Mutating a minibinder against a DUF1367 family protein

The target was a DUF1367 family protein from Bacteroidales.

Target sequence: MFNSTRQLTMDIYCKVTQYGLVPLYNTDLELKKHLKIGNVVKCKVSNPRNYEHHKKFFALVRLTFDNLPLPLVEKWHIHNEQDMLRRFKRDLGYFTNTLNEYGEHEIEYLSISFAAMEQHEFEKFYNQCIDLVLNKYIKGIDKDDLITEIEEFK

Starting minibinder: SEEERRARERARRELKARAAELRRKVREAPDEEVARYLRELQEIFRQVRKYGLGDAVEGQEQLMRIIAIRKAPPGEQRALFLRLLSDLEKNFR

All structures and binding outcomes described here were computed, not measured.

The first mutant, G52→R/M64→K, was predicted to be beneficial. In the binder's loop between helices 2 and 3, R52 brushed target L70, V73 and E74, where glycine had made no steady contact. On helix 3, K64 lay more closely against target G140 and I141 than methionine had, and hydrogen-bonded to the backbone of K139. Either could explain the gain, and both entered the best design so far.

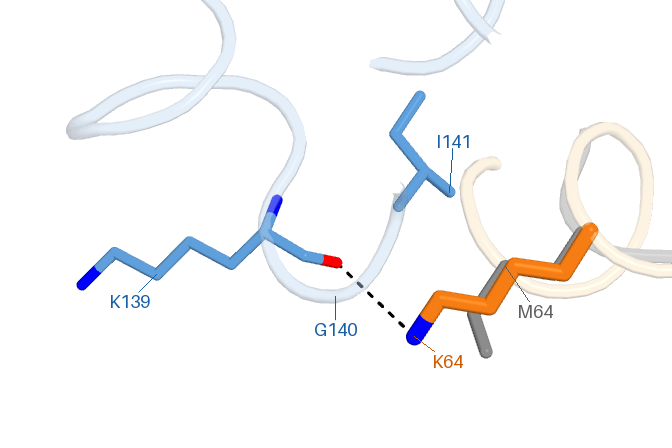
M64→K beside target K139, G140 and I141, with the old side chain gray, the new one orange and target residues blue. In every panel, a dashed line is a polar contact in that particular model; the text goes by what most predictions agree on, which may be fewer bonds.

K64→V/R70→K was expected to hurt and was not kept. The short valine still met target G140 but lost I141 and the hydrogen bond to K139. Also on helix 3, K70 retained arginine's salt bridges to target E149 and E152 but no longer rested against E152, suggesting that charge alone may not replace the broad guanidinium group.

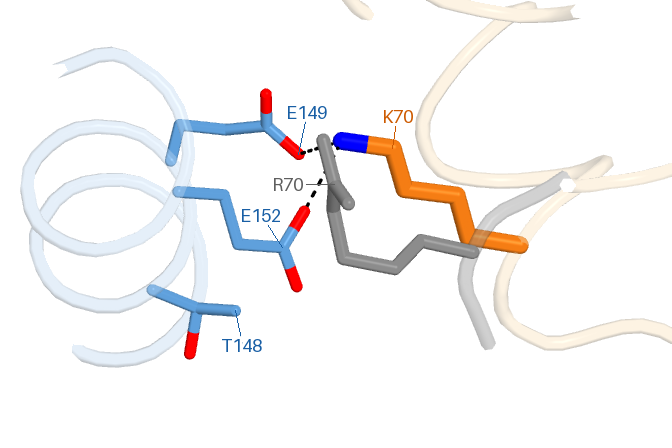
R70→K with target T148, E149 and E152.

Q42→L/I66→A was predicted to be neutral and was set aside. Binder Q42, on helix 2, had only grazed target L63, E149 and F153, and leucine grazed just E149. On helix 3, alanine gave up isoleucine's faint contact with that glutamate. Neither original side chain apparently had much to lose.

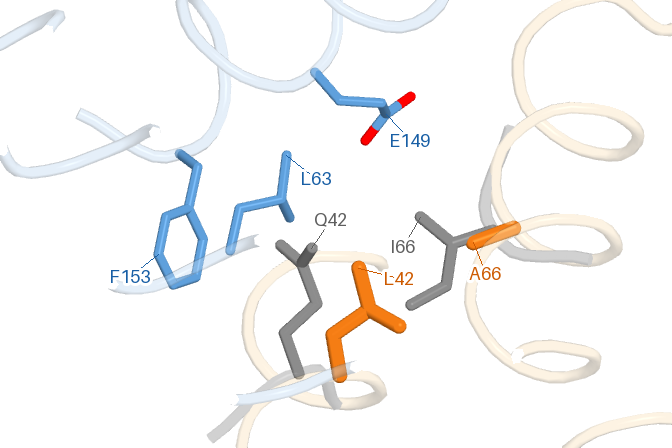
Q42→L and I66→A near target L63, E149 and F153.

With R39→I/R52→Y/L63→Y, predicted affinity fell sharply. On helix 2, I39 exchanged a hydrogen bond to the backbone of target K154 for contact with F153, while Y52 settled against target L70. Binder L63, on helix 3, had nestled against target N67 and I138, and tyrosine also reached target L63 and E149. These added contacts did not explain the decline.

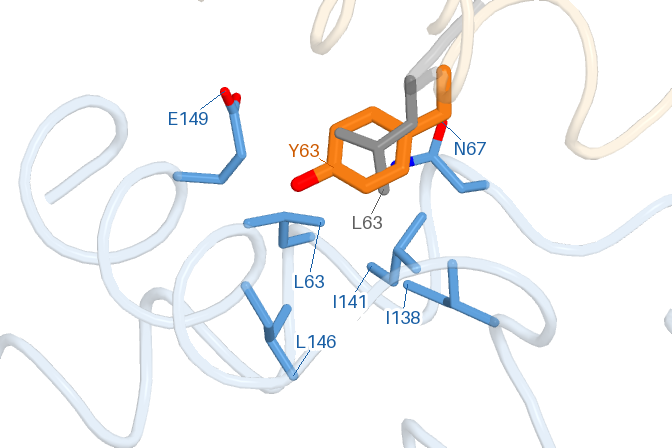
L63→Y among target L63, N67, I138, I141, L146 and E149.

R39→F/L63→Y also ranked far lower. F39 leaned on target K154 without the hydrogen bond, and Y63 touched target N67, I138, I141 and E149. The shared tyrosine might fit poorly in this partly nonpolar patch, but both mutants also lacked binder R39 and the salt bridge from binder R46 to target E81. Neither was retained.

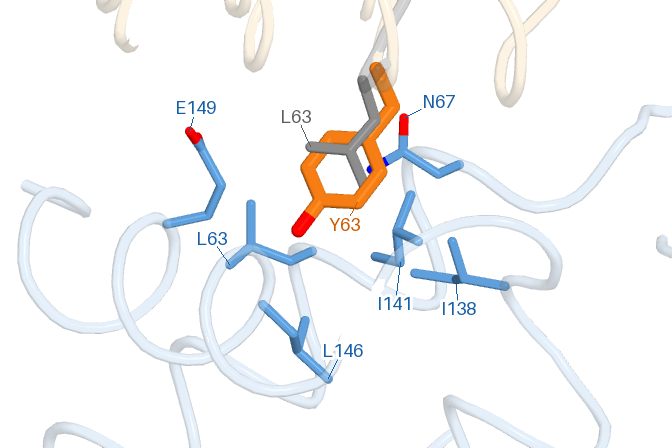
L63→Y surrounded by target L63, N67, I138, I141, L146 and E149.

R49→A/K71→G was predicted to be very harmful, and the complex could not be modelled reliably. Binder R49, on helix 2, had hydrogen-bonded to the backbone of target F65 and L68 and lain against D66 and L70. Binder K71, on helix 3, had paired with target D145. Neither replacement can make those side-chain bonds, and glycine may also have loosened the helix.

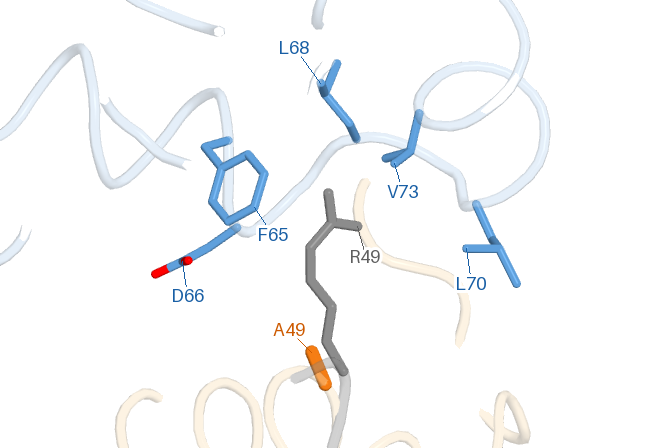
R49→A with target F65, D66, L68, L70 and V73.

Predicted affinity dropped steeply for R49→E/L63→I/K71→Y, again without a trustworthy binding geometry. Glutamate cannot donate arginine's hydrogen bonds and would bring negative charge near target D66, while tyrosine cannot form a salt bridge with D145. Isoleucine's branched shape near target N67 and I138 could not be judged separately.

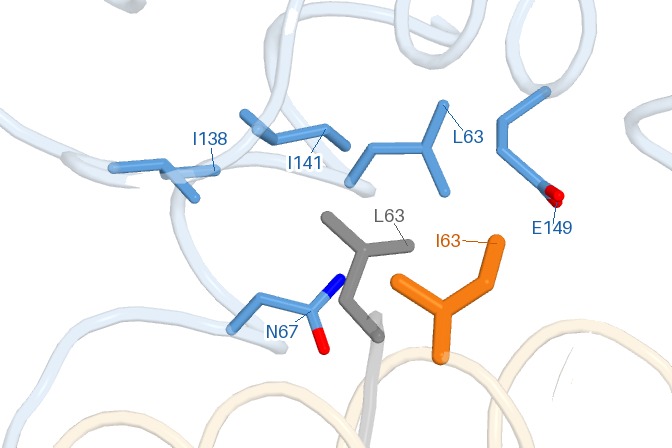
L63→I near target L63, N67, I138, I141 and E149.

R39→L/R49→Y was expected to hurt badly. L39 traded the bond to target K154 for contact with F153. Y49 kept contact with target L70 but lost D66 and the backbone bonds to F65 and L68, so a rigid ring may be a poor substitute for a long, flexible chain here. The best design so far still carried only G52→R/M64→K.

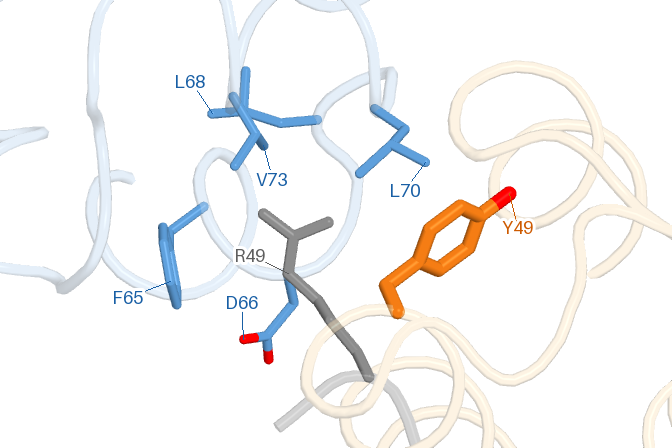
R49→Y beside target F65, D66, L68, L70 and V73.

R46→N/Q62→H/I67→Y ranked much lower and was rejected, with no dependable model of the complex. Binder R46, on helix 2, had formed salt bridges with target D66 and E81. On helix 3, Q62 had hydrogen-bonded to target D66 and N67, and I67 had fitted against I141, D145 and E149. Lost charge pairing or crowding by tyrosine could each have contributed.

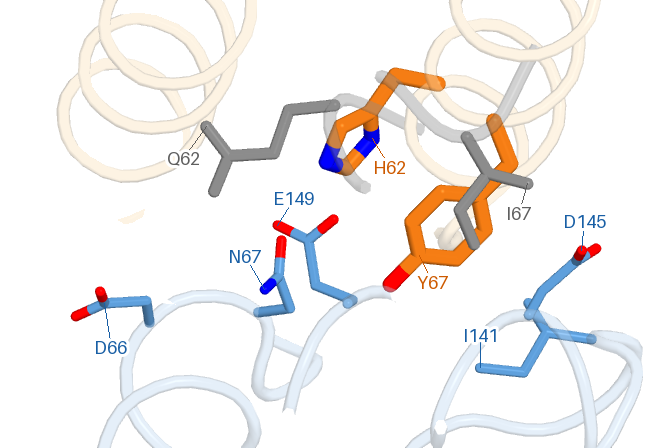
I67→Y and Q62→H with target D66, N67, I141, D145 and E149.

For L38→R/Q42→R/Q62→F, predicted affinity rose. On helix 2, leucine 38 had made no steady contact, whereas R38 formed salt bridges with target E149 and E152. R42 also paired with E149, and both arginines lay against target F153. Arginine suits such a surface, offering charge to carboxylates and a flat face to the ring. This plausibly outweighed the hydrogen bonds lost at binder position 62, where phenylalanine only skimmed target N67. The mutant became the best design so far.

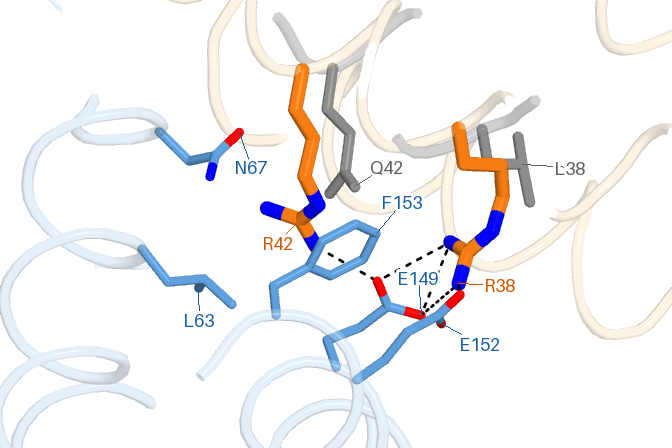
Q42→R and L38→R with target L63, N67, E149, E152 and F153.

R49→M/Q60→W was predicted to be harmless, though it was not adopted. M49 kept contact with target L70 but lost arginine's backbone bonds. On helix 3, W60 extended glutamine's contacts with target P69 and I138 to L72, Y137 and K139, and hydrogen-bonded to the backbone of Y137. Tryptophan may have offset a loss, or flexible methionine may simply be tolerated.

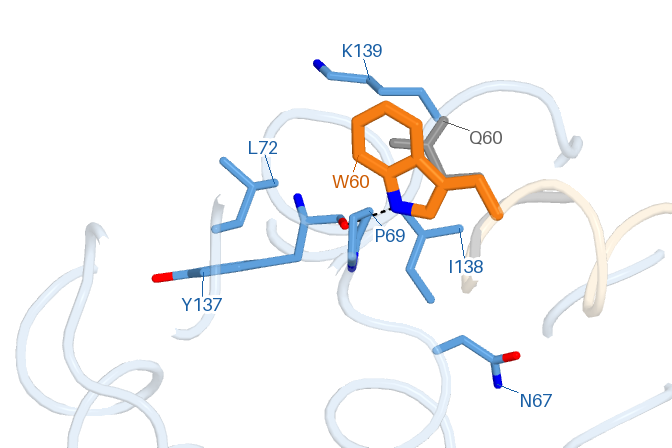
Q60→W with target N67, P69, L72, Y137, I138 and K139.

R39→L/F45→Q left predicted affinity about the same and was not kept. L39 stayed against target F153 but lost the hydrogen bond that arginine now made to the backbone of E152. On helix 2, Q45 replaced phenylalanine's glancing contacts with hydrogen bonds to target N67 and the backbone of D66. The two changes may have cancelled.

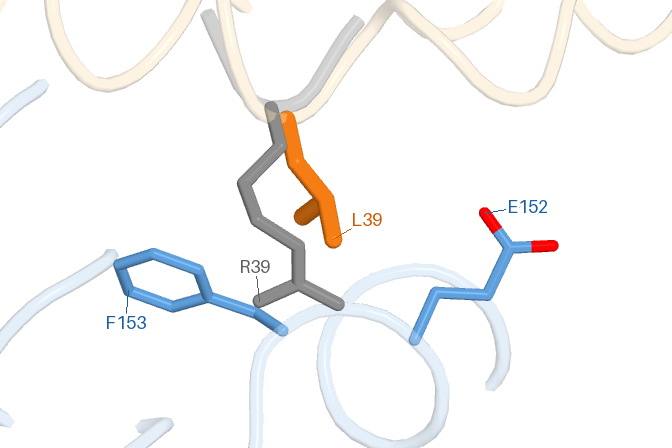
R39→L next to target E152 and F153.

R52→H/R70→K/K71→R was predicted to be strongly deleterious and was discarded. H52 lost the salt bridge that binder R52 had by now formed with target E74. K70 paired with target E152 instead of D145 and E149, while R71 preserved the bridge to D145 with less close contact. Even conservative exchanges thus rearranged the charge network.

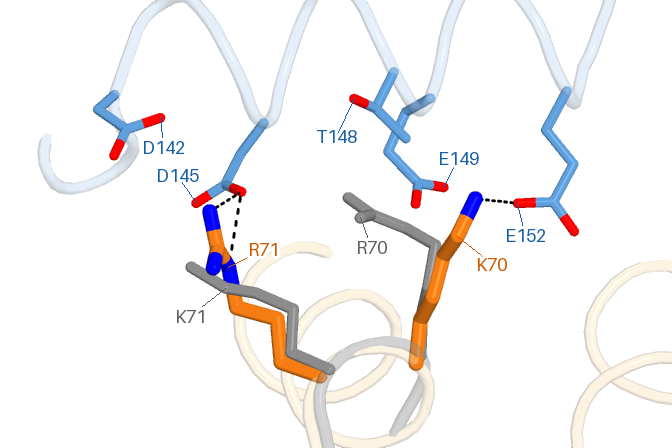
R70→K and K71→R with target D142, D145, T148, E149 and E152.

R49→N/F62→L/R70→K ranked far below the best design so far. Asparagine seemed too short for arginine's backbone bonds and only brushed target D66. L62, like phenylalanine, hardly engaged target N67. K70 again abandoned target D145 and E149 for E152, so positions 49 and 70 were the likelier causes.

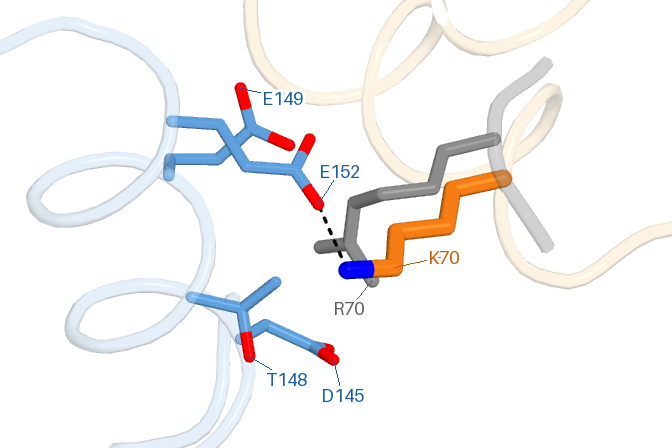
R70→K facing target D145, T148, E149 and E152.

L63→F/L88→I was predicted to be neutral and was passed over. Binder F63 kept target N67 and I141, lost target L63, and added I138, L146 and E149. Position 88, on helix 4, made no steady target contact with either residue. An aromatic ring was therefore tolerated at position 63, hinting that tyrosine's hydroxyl or its accompanying mutations had caused the earlier declines.

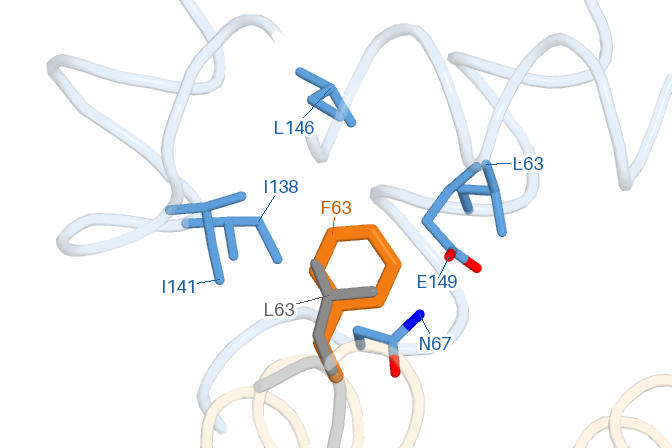
L63→F among target L63, N67, I138, I141, L146 and E149.

F45→Q/I66→L was expected to help and was carried forward. Q45 again hydrogen-bonded to target N67 and the backbone of D66, polar groups better matched by an amide than by a phenyl ring. L66 rested against target F153, whereas isoleucine had only grazed E149. Unlike the earlier Q45 mutant, this one retained binder R39, so the gain could not be assigned to L66 alone.

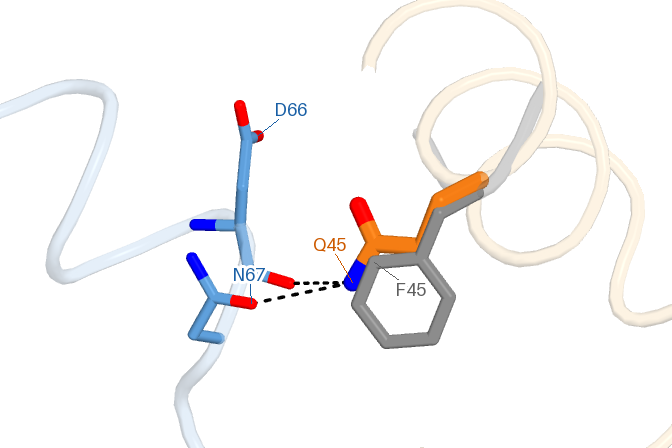
F45→Q with target D66 and N67.

Predicted affinity fell markedly with Q60→H/R70→I, which was dropped. Binder Q60 had made a backbone-to-backbone hydrogen bond with target N67, while H60 lay against P69, I138 and K139 and bonded to the backbone of Y137 and K139. I70 lost arginine's salt bridges to target D145 and E149 and its contact with T148. Removing positive charge from this acidic patch was the more plausible cost.

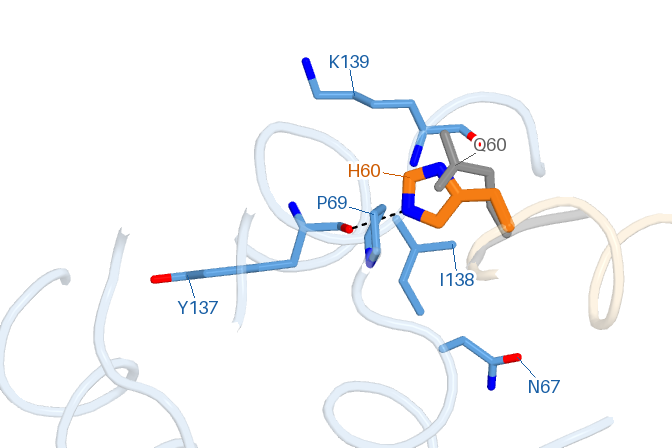
Q60→H with target N67, P69, Y137, I138 and K139.

Q45→K/G59→F/L63→K was predicted to be highly deleterious, and its placement on the target was uncertain. K45 replaced the amide that had bonded to target D66 and N67. In the binder's loop, F59 added bulk where glycine had skirted target N67, L68 and P69, and K63 introduced charge where leucine had met N67 and I141. Any of these could have disturbed the fit.

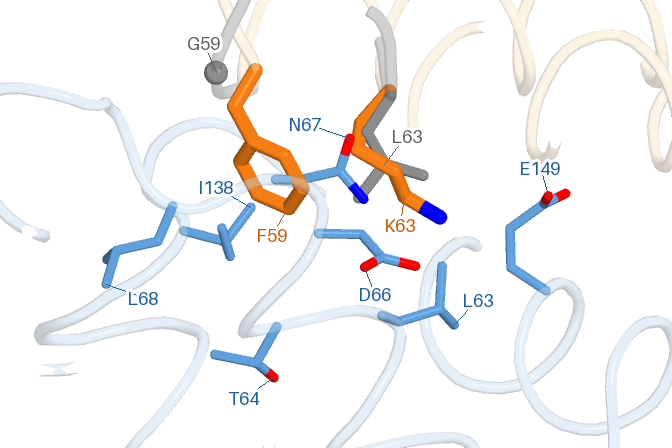
L63→K and G59→F, laid onto the earlier design's pose, with target L63, T64, D66, N67, L68, I138 and E149.

The best design overall carried L38→R/Q42→R/F45→Q/G52→R/Q62→F/M64→K/I66→L. It ranked far higher than the starting design, and its interface was predicted with confidence.

Final minibinder: SEEERRARERARRELKARAAELRRKVREAPDEEVARYRRELREIQRQVRKYRLGDAVEGQEFLKRLIAIRKAPPGEQRALFLRLLSDLEKNFR

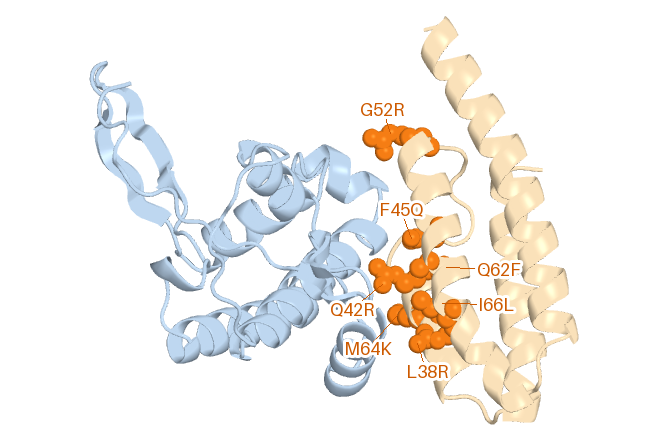
The final complex, with the target pale blue, the binder pale orange and side chains that differ from the start shown as orange spheres.

The predictions favor long, positively charged binder side chains facing this target's acidic surfaces: R38 at target E149 and E152, R42 at D66, R46 at D66 and E81, R52 at E74, R70 at D145 and E149, and K71 at D145. They also favor hydrogen-bond donors for the target backbone around F65 to L68, supplied by binder Q45 and R49. Nonpolar contact completes the modelled interface, with binder L63, I67 and the stem of K64 against target I141, and binder L66 beside target F153.

Since mutations always came in groups, individual preferences remain inferences. The predictions argue against lysine or isoleucine at binder position 70, short, acidic or aromatic residues at 49, and tyrosine or lysine at 63. Phenylalanine at 63, and methionine at 49 together with tryptophan at 60, appeared tolerable but brought no predicted gain.